# Side-chain preferences at a minibinder interface with a peroxiredoxin

The target was a thioredoxin-dependent peroxiredoxin, an enzyme that reduces peroxides through a reactive cysteine. The site comprised the start of a helix, neighboring loops bearing charged residues, and strands with exposed hydrophobic side chains.

Target sequence: MKTKELDAEELKEGDAAPDFELKDQDGKSVKLSDFKEKKVVLYFYPKDDTPGCTKEACSFRDHVGAFNDQDAVILGVSLDKADSHKKFISKFQLNFPLLCDEEAKVSKLFGVYKKKNLYARLFWGIERTTFVIDEQGKLKKVFRKVKVDGHTEEVLAALKG

Starting minibinder, 80 residues: GLEKLKDAMEDLQDAAEAVPGVDPELVADIVELFKRARTVSDVRRAAREATRQYRRTRNPLTRSALTRIIDPAGEYLANQ

Predicted starting complex, target first:
């Protein structure tokens, strides 16, 4: 069998979300399985403190009450280091954990670490993606190639349905 | 059409944000001009600004990002 990186099947709604362990901005270990019996909004974004990523994070921050009403927690994932996450959180007063996937291990596991073409240059990076995970750890909804405008509303709608 | 162009611009912004060394603020500012565009005249104006920034920018990665804006905008305008 080929490795997941070479031939991994894309995650679909209804699949069990792969478990993982990453450190947050304070070096605290976070496992997806720590959130049993809660809904999880697991979102992957390209890079801290960039315009699109800031707008997305601030929109989630501003709707924390609505997420709490759905018994949902928000986890952000990027390739940035803990110090960068700490600064990003402090700068914009973010109110949820940011997880450090510096080697892209979890991003590859979730199939969101993609080759991107920047006109004659190829590079690897995170495709903006959000997984809505139900209380049983199953993927309820997958949003790929996320457009930041309106995204929080569509995530909340998926949590309620 | 115009919506397909806007989708491509947003994809480019995400790519630019993921690449170290690209100026993500400049790319985001130009992409916003296309997102707000409603007419061919708006698109032409946004393309002229992208071209102006390309000529001013020496950073090769940022120039590559701007070319990814300029080329599809030019193709859209040529088909109008």
């Amino acid at each position: 069998m080929k490795t997941k990186e070479l031939d991994a099947e894309e995650l679909k709604e209804g699949d069990a979300a792969p478990d993982f362990e990453l450190k947050d901005q304070d070096g605290k270990s976070v496992k997806l399985s720590d959130f049993k019996e809660k809904k999880v909004v697991l979102y992957f974004y390209p890079k801290d403190d960039t315009p699109g990523c800031t707008k997305e994070a601030c929109s989630f921050r501003d709707h924390v009450g609505a997420f709490n009403d759905q018994d949902a927690v928000i986890l952000g994932v990027s390739l940035d280091k803990a110090d960068s996450h700490k600064k990003f959180i402090s700068k914009f007063q973010l109110n949820f954990p940011l997880l450090c996937d510096e080697e892209a291990k979890v991003s590859k596991l979730f199939g969101v670490y993609k080759k991107k073409n920047l006109y004659a240059r190829l590079f690897w990076g995170i495709e903006r993606t959000t997984f809505v995970i139900d209380e049983q750890g199953k993927l309820k909804k997958v949003f790929r190639k996320v457009k930041v405008d309106g995204h929080t509303e569509e995530v909340l709608a998926a949590l309620k349905g | 059409g115009l919506e397909k162009l806007k989708d491509a611009m947003e994809d480019l912004q995400d790519a630019a944000e993921a690449v170290p060394g690209v100026d993500p603020e400049l790319v985001a500012d130009i992409v916003e001009l296309f997102k707000r565009a409603r007419t061919v005249s708006d698109v032409r104006r946004a393309a002229r600004e992208a071209t102006r920034q390309y000529r001013r920018t020496r950073n090769p990665l940022t120039r590559s990002a701007l070319t990814r804006i300029i080329d599809p905008a030019g193709e859209y305008l040529a088909n109008q």

All structures and binding effects described here were computed, and none was measured. Each mutant was compared with the template, the best design up to that point. Target residues are identified as such, and all others belong to the binder.

## Helix 1, its adjoining loop and helix 4

E17→H + V19→G ranked far lower than the starting design. In helix 1, E17 had formed a salt bridge with target R128, hydrogen-bonded to target T50 and the G52 backbone, and rested against target P51. V19, in the following loop, had touched target F123. The mutant could not be placed reliably, so the damage could only be inferred to come from losing the carboxylate, the hydrophobic contact or both.

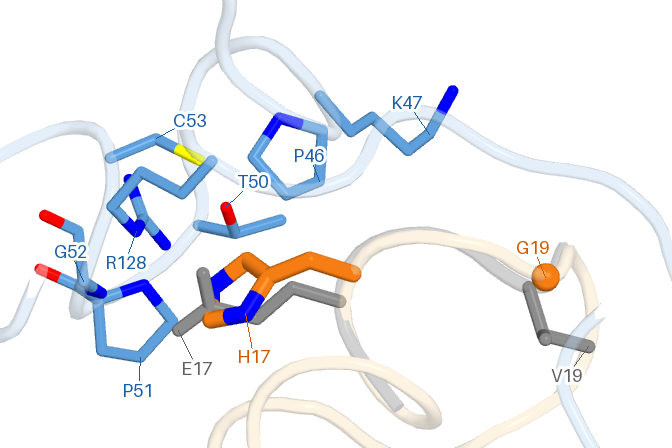
E17→H + V19→G laid onto the template's pose near target T50, G52 and R128, with old side chains gray, new ones orange and target residues blue. Only one of the repeated predictions is pictured each time, with dashes for its possible hydrogen bonds; the text follows the consensus of the predictions, so the two can differ.

L12→V + T67→M strengthened the modelled interaction and became the template. L12 in helix 1 had only grazed target L118, and valine made no consistent contact. In helix 4, methionine lay against target Y119 as threonine had, while D71 gained packing with that tyrosine and L61 with target F123. A longer, less polar side chain plausibly suited the aromatic ring, although neither swap was tested alone.

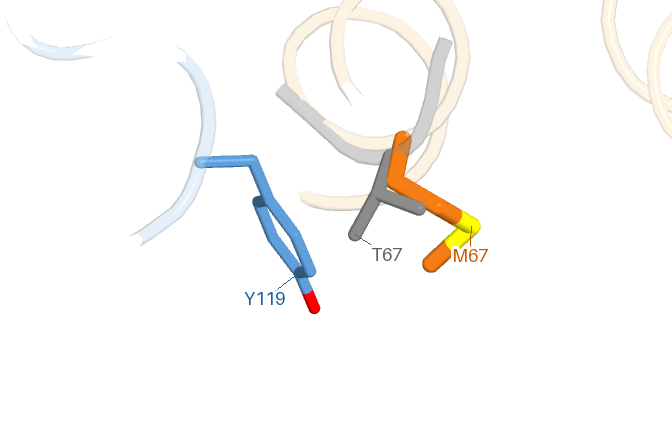
T67→M beside target Y119.

E17→W + V19→M was strongly disfavored by the calculation. In the template, E17 also reached the backbone of target C53, and V19 touched target L118 and F123. No dependable arrangement emerged for the mutant, perhaps because a bulky, neutral indole could not replace a carboxylate among hydrogen-bond donors.

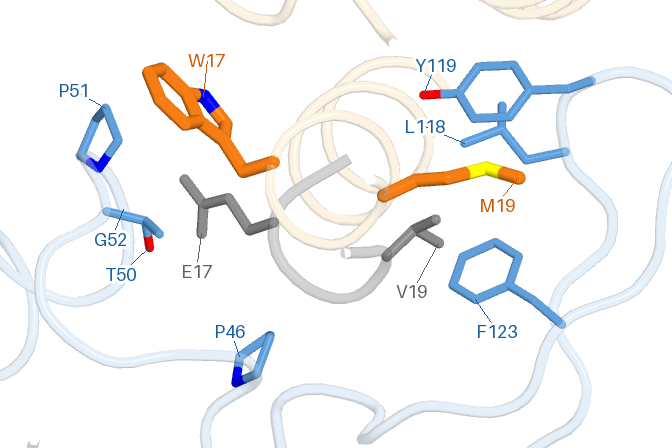
E17→W + V19→M with target T50, P51, L118 and F123.

E17→N was predicted to bind far more weakly. This single swap was enough to leave the binder's placement uncertain. Asparagine is polar but shorter than glutamate and uncharged, so it probably could not link target R128 to the backbone of target G52 and C53, where the start of a helix offers a natural seat for a negative charge.

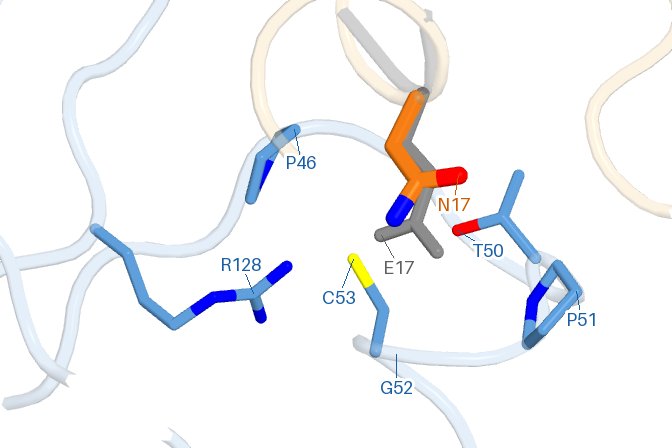
E17→N laid onto the template's pose near target T50, G52, C53 and R128.

V19→L + D71→V ranked higher, and both swaps were carried forward. The loop leucine kept the contact with target F123 but not with target L118, and L61 lost its contact with that phenylalanine. In helix 4, valine gave up the aspartate's hydrogen bond to target Y119 while staying against it. Added hydrophobic surface beside these aromatic residues may have outweighed the losses, though the contributions could not be separated.

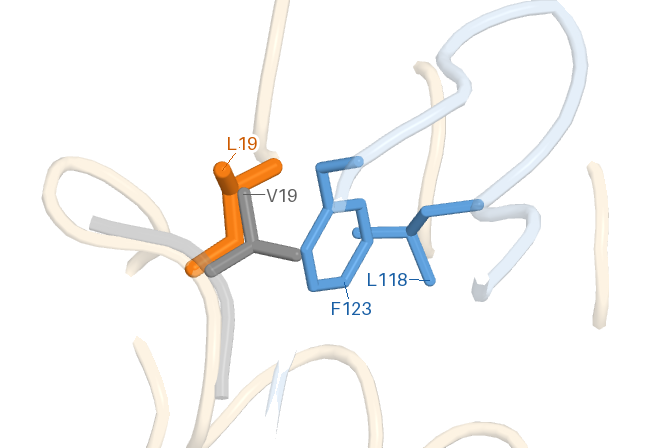
V19→L beside target L118 and F123.

A15→T was predicted to be tolerated, ranking about level with the template, and was not retained. From helix 1, threonine pressed against target K116, L118 and F123, which alanine had only brushed. The salt bridge to target K147 passed from D11 to D7, and V71 lost contact with target Y119. Gains and losses apparently cancelled.

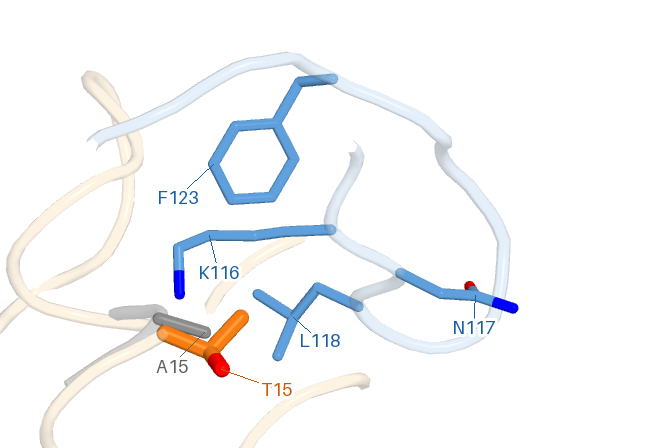
A15→T among target K116, L118 and F123.

## Helix 2 and the neighboring contacts of helices 1 and 4

With E17→M + E25→K, the modelled interaction became much weaker. E25 in helix 2 had made only glancing contact with target P51, whereas E17 had held its polar network. The mutant had no reliable placement. Methionine's lack of a carboxylate was the likelier cause, although the charge reversal at position 25 may have contributed.

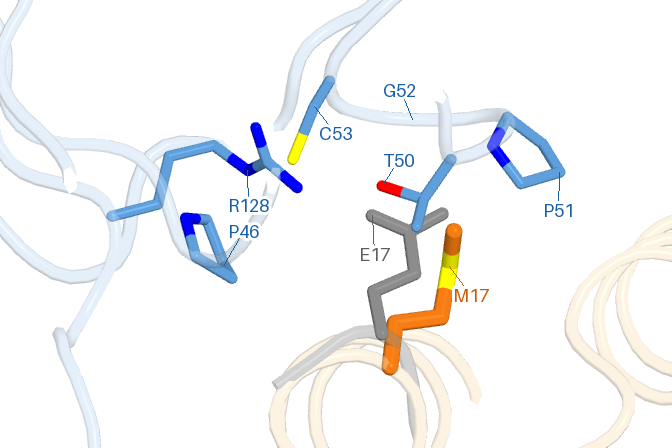
E17→M laid onto the template's pose beside target T50, P51 and R128.

A18→V + R68→M was predicted to be highly damaging. At position 18 in helix 1, valine kept contact with target F123 but exchanged target K116 for P46. In helix 4, methionine stayed against target L118 and Y119 without arginine's hydrogen bond to the target N117 backbone. P24 also parted from target T50, and V71 from target Y119, suggesting that a branched residue in alanine's place may have displaced the binder.

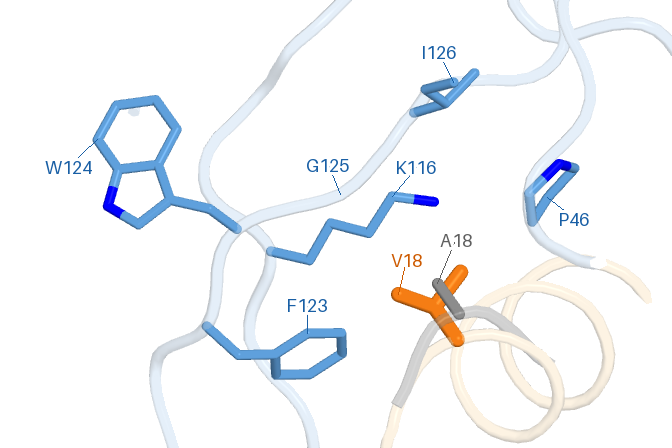
A18→V with target P46, K116 and F123.

D14→F + K35→A ranked far below the template. The swaps removed the salt bridges from D14 in helix 1 to target R128 and from K35 in helix 2 to target D149, and the complex could not be modelled with confidence. Any relief of repulsion between K35 and target K55 was apparently too small to compensate.

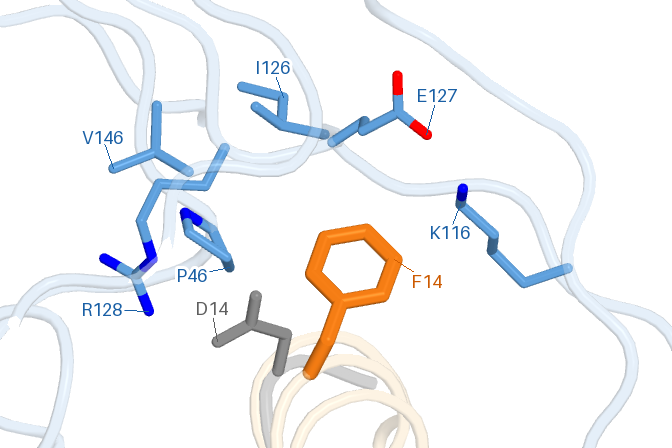
D14→F near target P46, R128 and V146.

The calculation disfavored A18→M + L19→I. Methionine retained alanine's contacts with target K116 and F123 and extended to target G125, while the loop isoleucine touched target L118 as well as F123. Only the contact between A65 and target L118 was lost, so the contacts did not readily explain the decline.

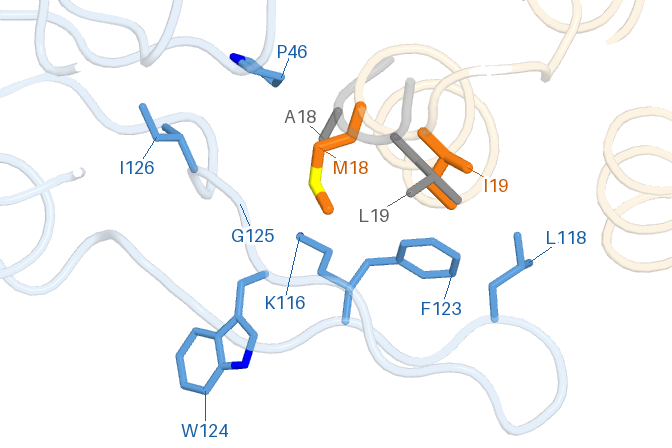
A18→M + L19→I against target K116, L118, F123 and G125.

P24→T was predicted to bind more tightly and entered the template. In helix 2, proline had touched target T50 and P51, whereas threonine touched only the former. The contacts offered no explanation, though removing the rigid proline ring may have let the helix settle more comfortably.

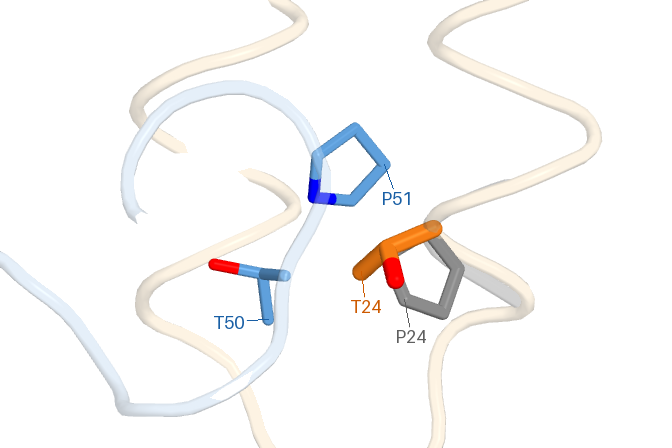
P24→T beside target T50 and P51.

## The acidic face of helix 1 and the packing of helix 4

D11→L + E17→D greatly weakened the modelled interaction. Leucine could not continue the salt bridge from D11 in helix 1 to target K147, and aspartate shortened the reach of position 17 by a methylene group. No trustworthy binding geometry was found, and either swap could have been responsible.

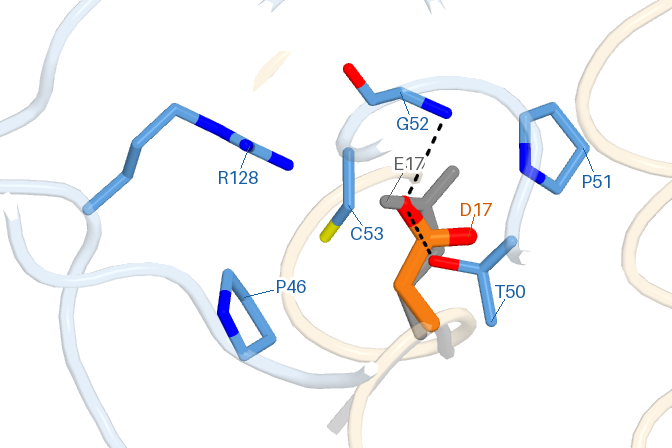
E17→D near target T50, G52, C53 and R128.

Q13→R + E17→D also ranked far lower. Aspartate preserved the bonds to target T50, G52 and R128, but missed the target's C53 backbone and P51 ring. In helix 1, arginine turned glutamine's light touch on target G52 into a firmer contact, while bringing positive charge close to target K55. Insufficient reach, repulsion or both may have accounted for the fall.

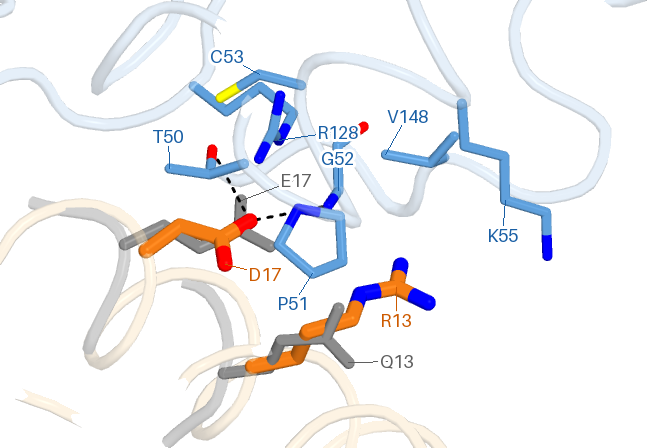
Q13→R + E17→D with target G52, C53, K55 and R128.

M67→L + R68→S was predicted to be advantageous, and this helix 4 pair was kept. Leucine maintained the contact with target Y119. Serine gave up arginine's packing and its hydrogen bond to the target N117 backbone, bonding instead to the backbone of target Y119. A15 and S64 now met target L118, while A65 left it. The smaller residue may have allowed the helix to reseat, but neither swap could be credited alone.

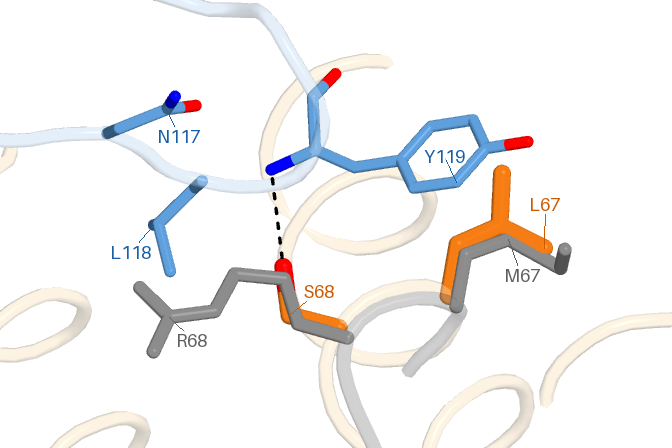
M67→L + R68→S along target N117, L118 and Y119.

For A15→W + E17→N, predicted binding was much weaker. Where alanine had touched target L118, tryptophan also spread over target K114, K116, W124 and G125. Asparagine, however, merely leaned on target T50, with none of glutamate's polar bonds. Given the result for E17→N alone, the wider contact surface probably failed to make up for that loss.

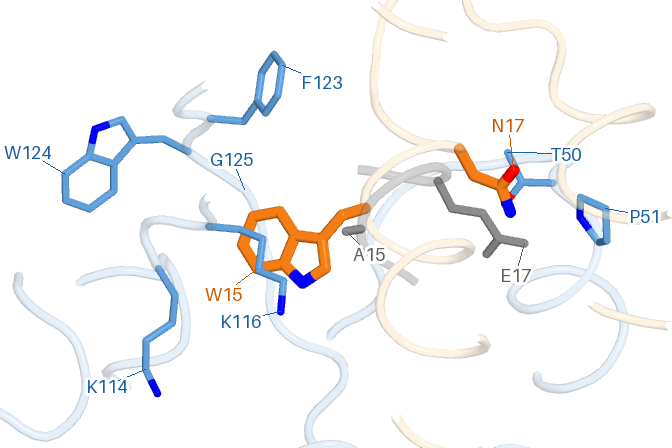
A15→W + E17→N among target T50, K114, K116 and W124.

D7→E + D14→M ranked lower than the template. Position 7 in helix 1 skimmed target K147 with either acid. Methionine replaced the salt bridge to target R128 with packing against target E127, R128 and K145, and E17 lost its hydrogen bonds to target T50 and C53. This suggested that D14 helped hold the nearby glutamate in position.

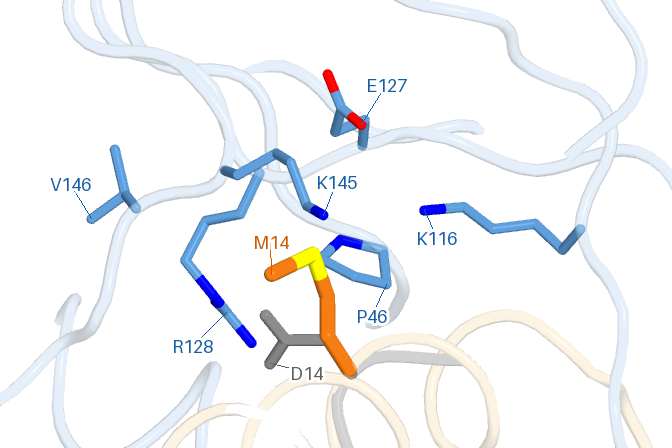
D14→M beside target E127, R128 and K145.

Q13→Y + L67→Y was heavily disfavored by the calculation. Y13 lay against target G52 and hydrogen-bonded to its backbone, and Y67 remained on target Y119. Although E10 gained a salt bridge to target K147, D14 lost its bridge to target R128 and V71 separated from target Y119. One or both large rings may have shifted the binder away from established contacts.

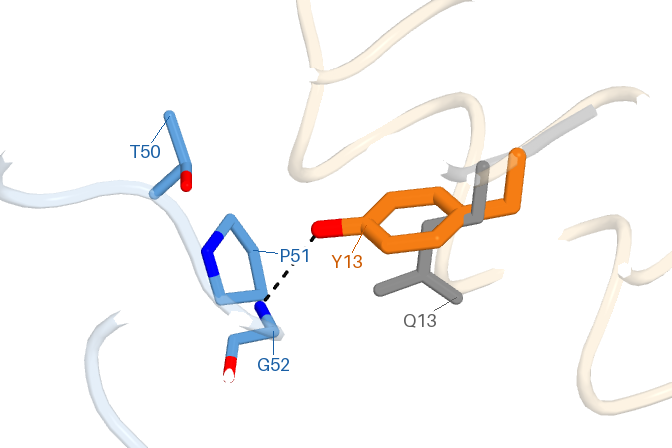
Q13→Y near target T50, P51 and G52.

## The interface as a whole

The best design combined L12→V + V19→L + P24→T + T67→L + R68→S + D71→V. It ranked far higher than the start, and its interface was predicted with confidence.

Final sequence: GLEKLKDAMEDVQDAAEALPGVDTELVADIVELFKRARTVSDVRRAAREATRQYRRTRNPLTRSALLSIIVPAGEYLANQ

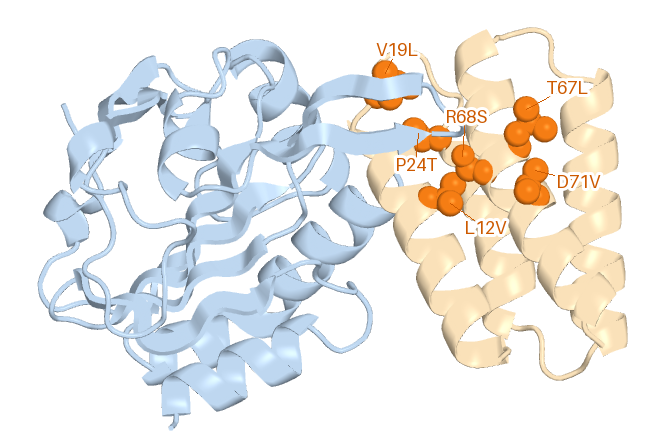
The whole final complex, with the target pale blue, the binder pale orange and side chains that differ from the start as orange spheres.

Above all, the predictions favored glutamate at binder position 17, joining target T50, the backbone of target G52 and C53, and target R128. Every mutant that replaced it ranked far lower, even with aspartate, though only asparagine was tested alone. The favored designs also kept D14 opposite target R128, D11 near target K147 and K35 near target D149.

Around this polar center, the calculations preferred medium-sized hydrophobic side chains: leucine at 19 against target F123, and leucine at 67 and valine at 71 against target Y119, accompanied by serine at 68. These preferences came from paired swaps, whereas threonine at 24, beside target T50, was favored on its own. Position 15 tolerated alanine or threonine. With the same caution about pairs, the predictions argued against enlarging A18, placing arginine or tyrosine at 13, placing tyrosine at 67, or trading the interface acids of helix 1 for hydrophobic bulk.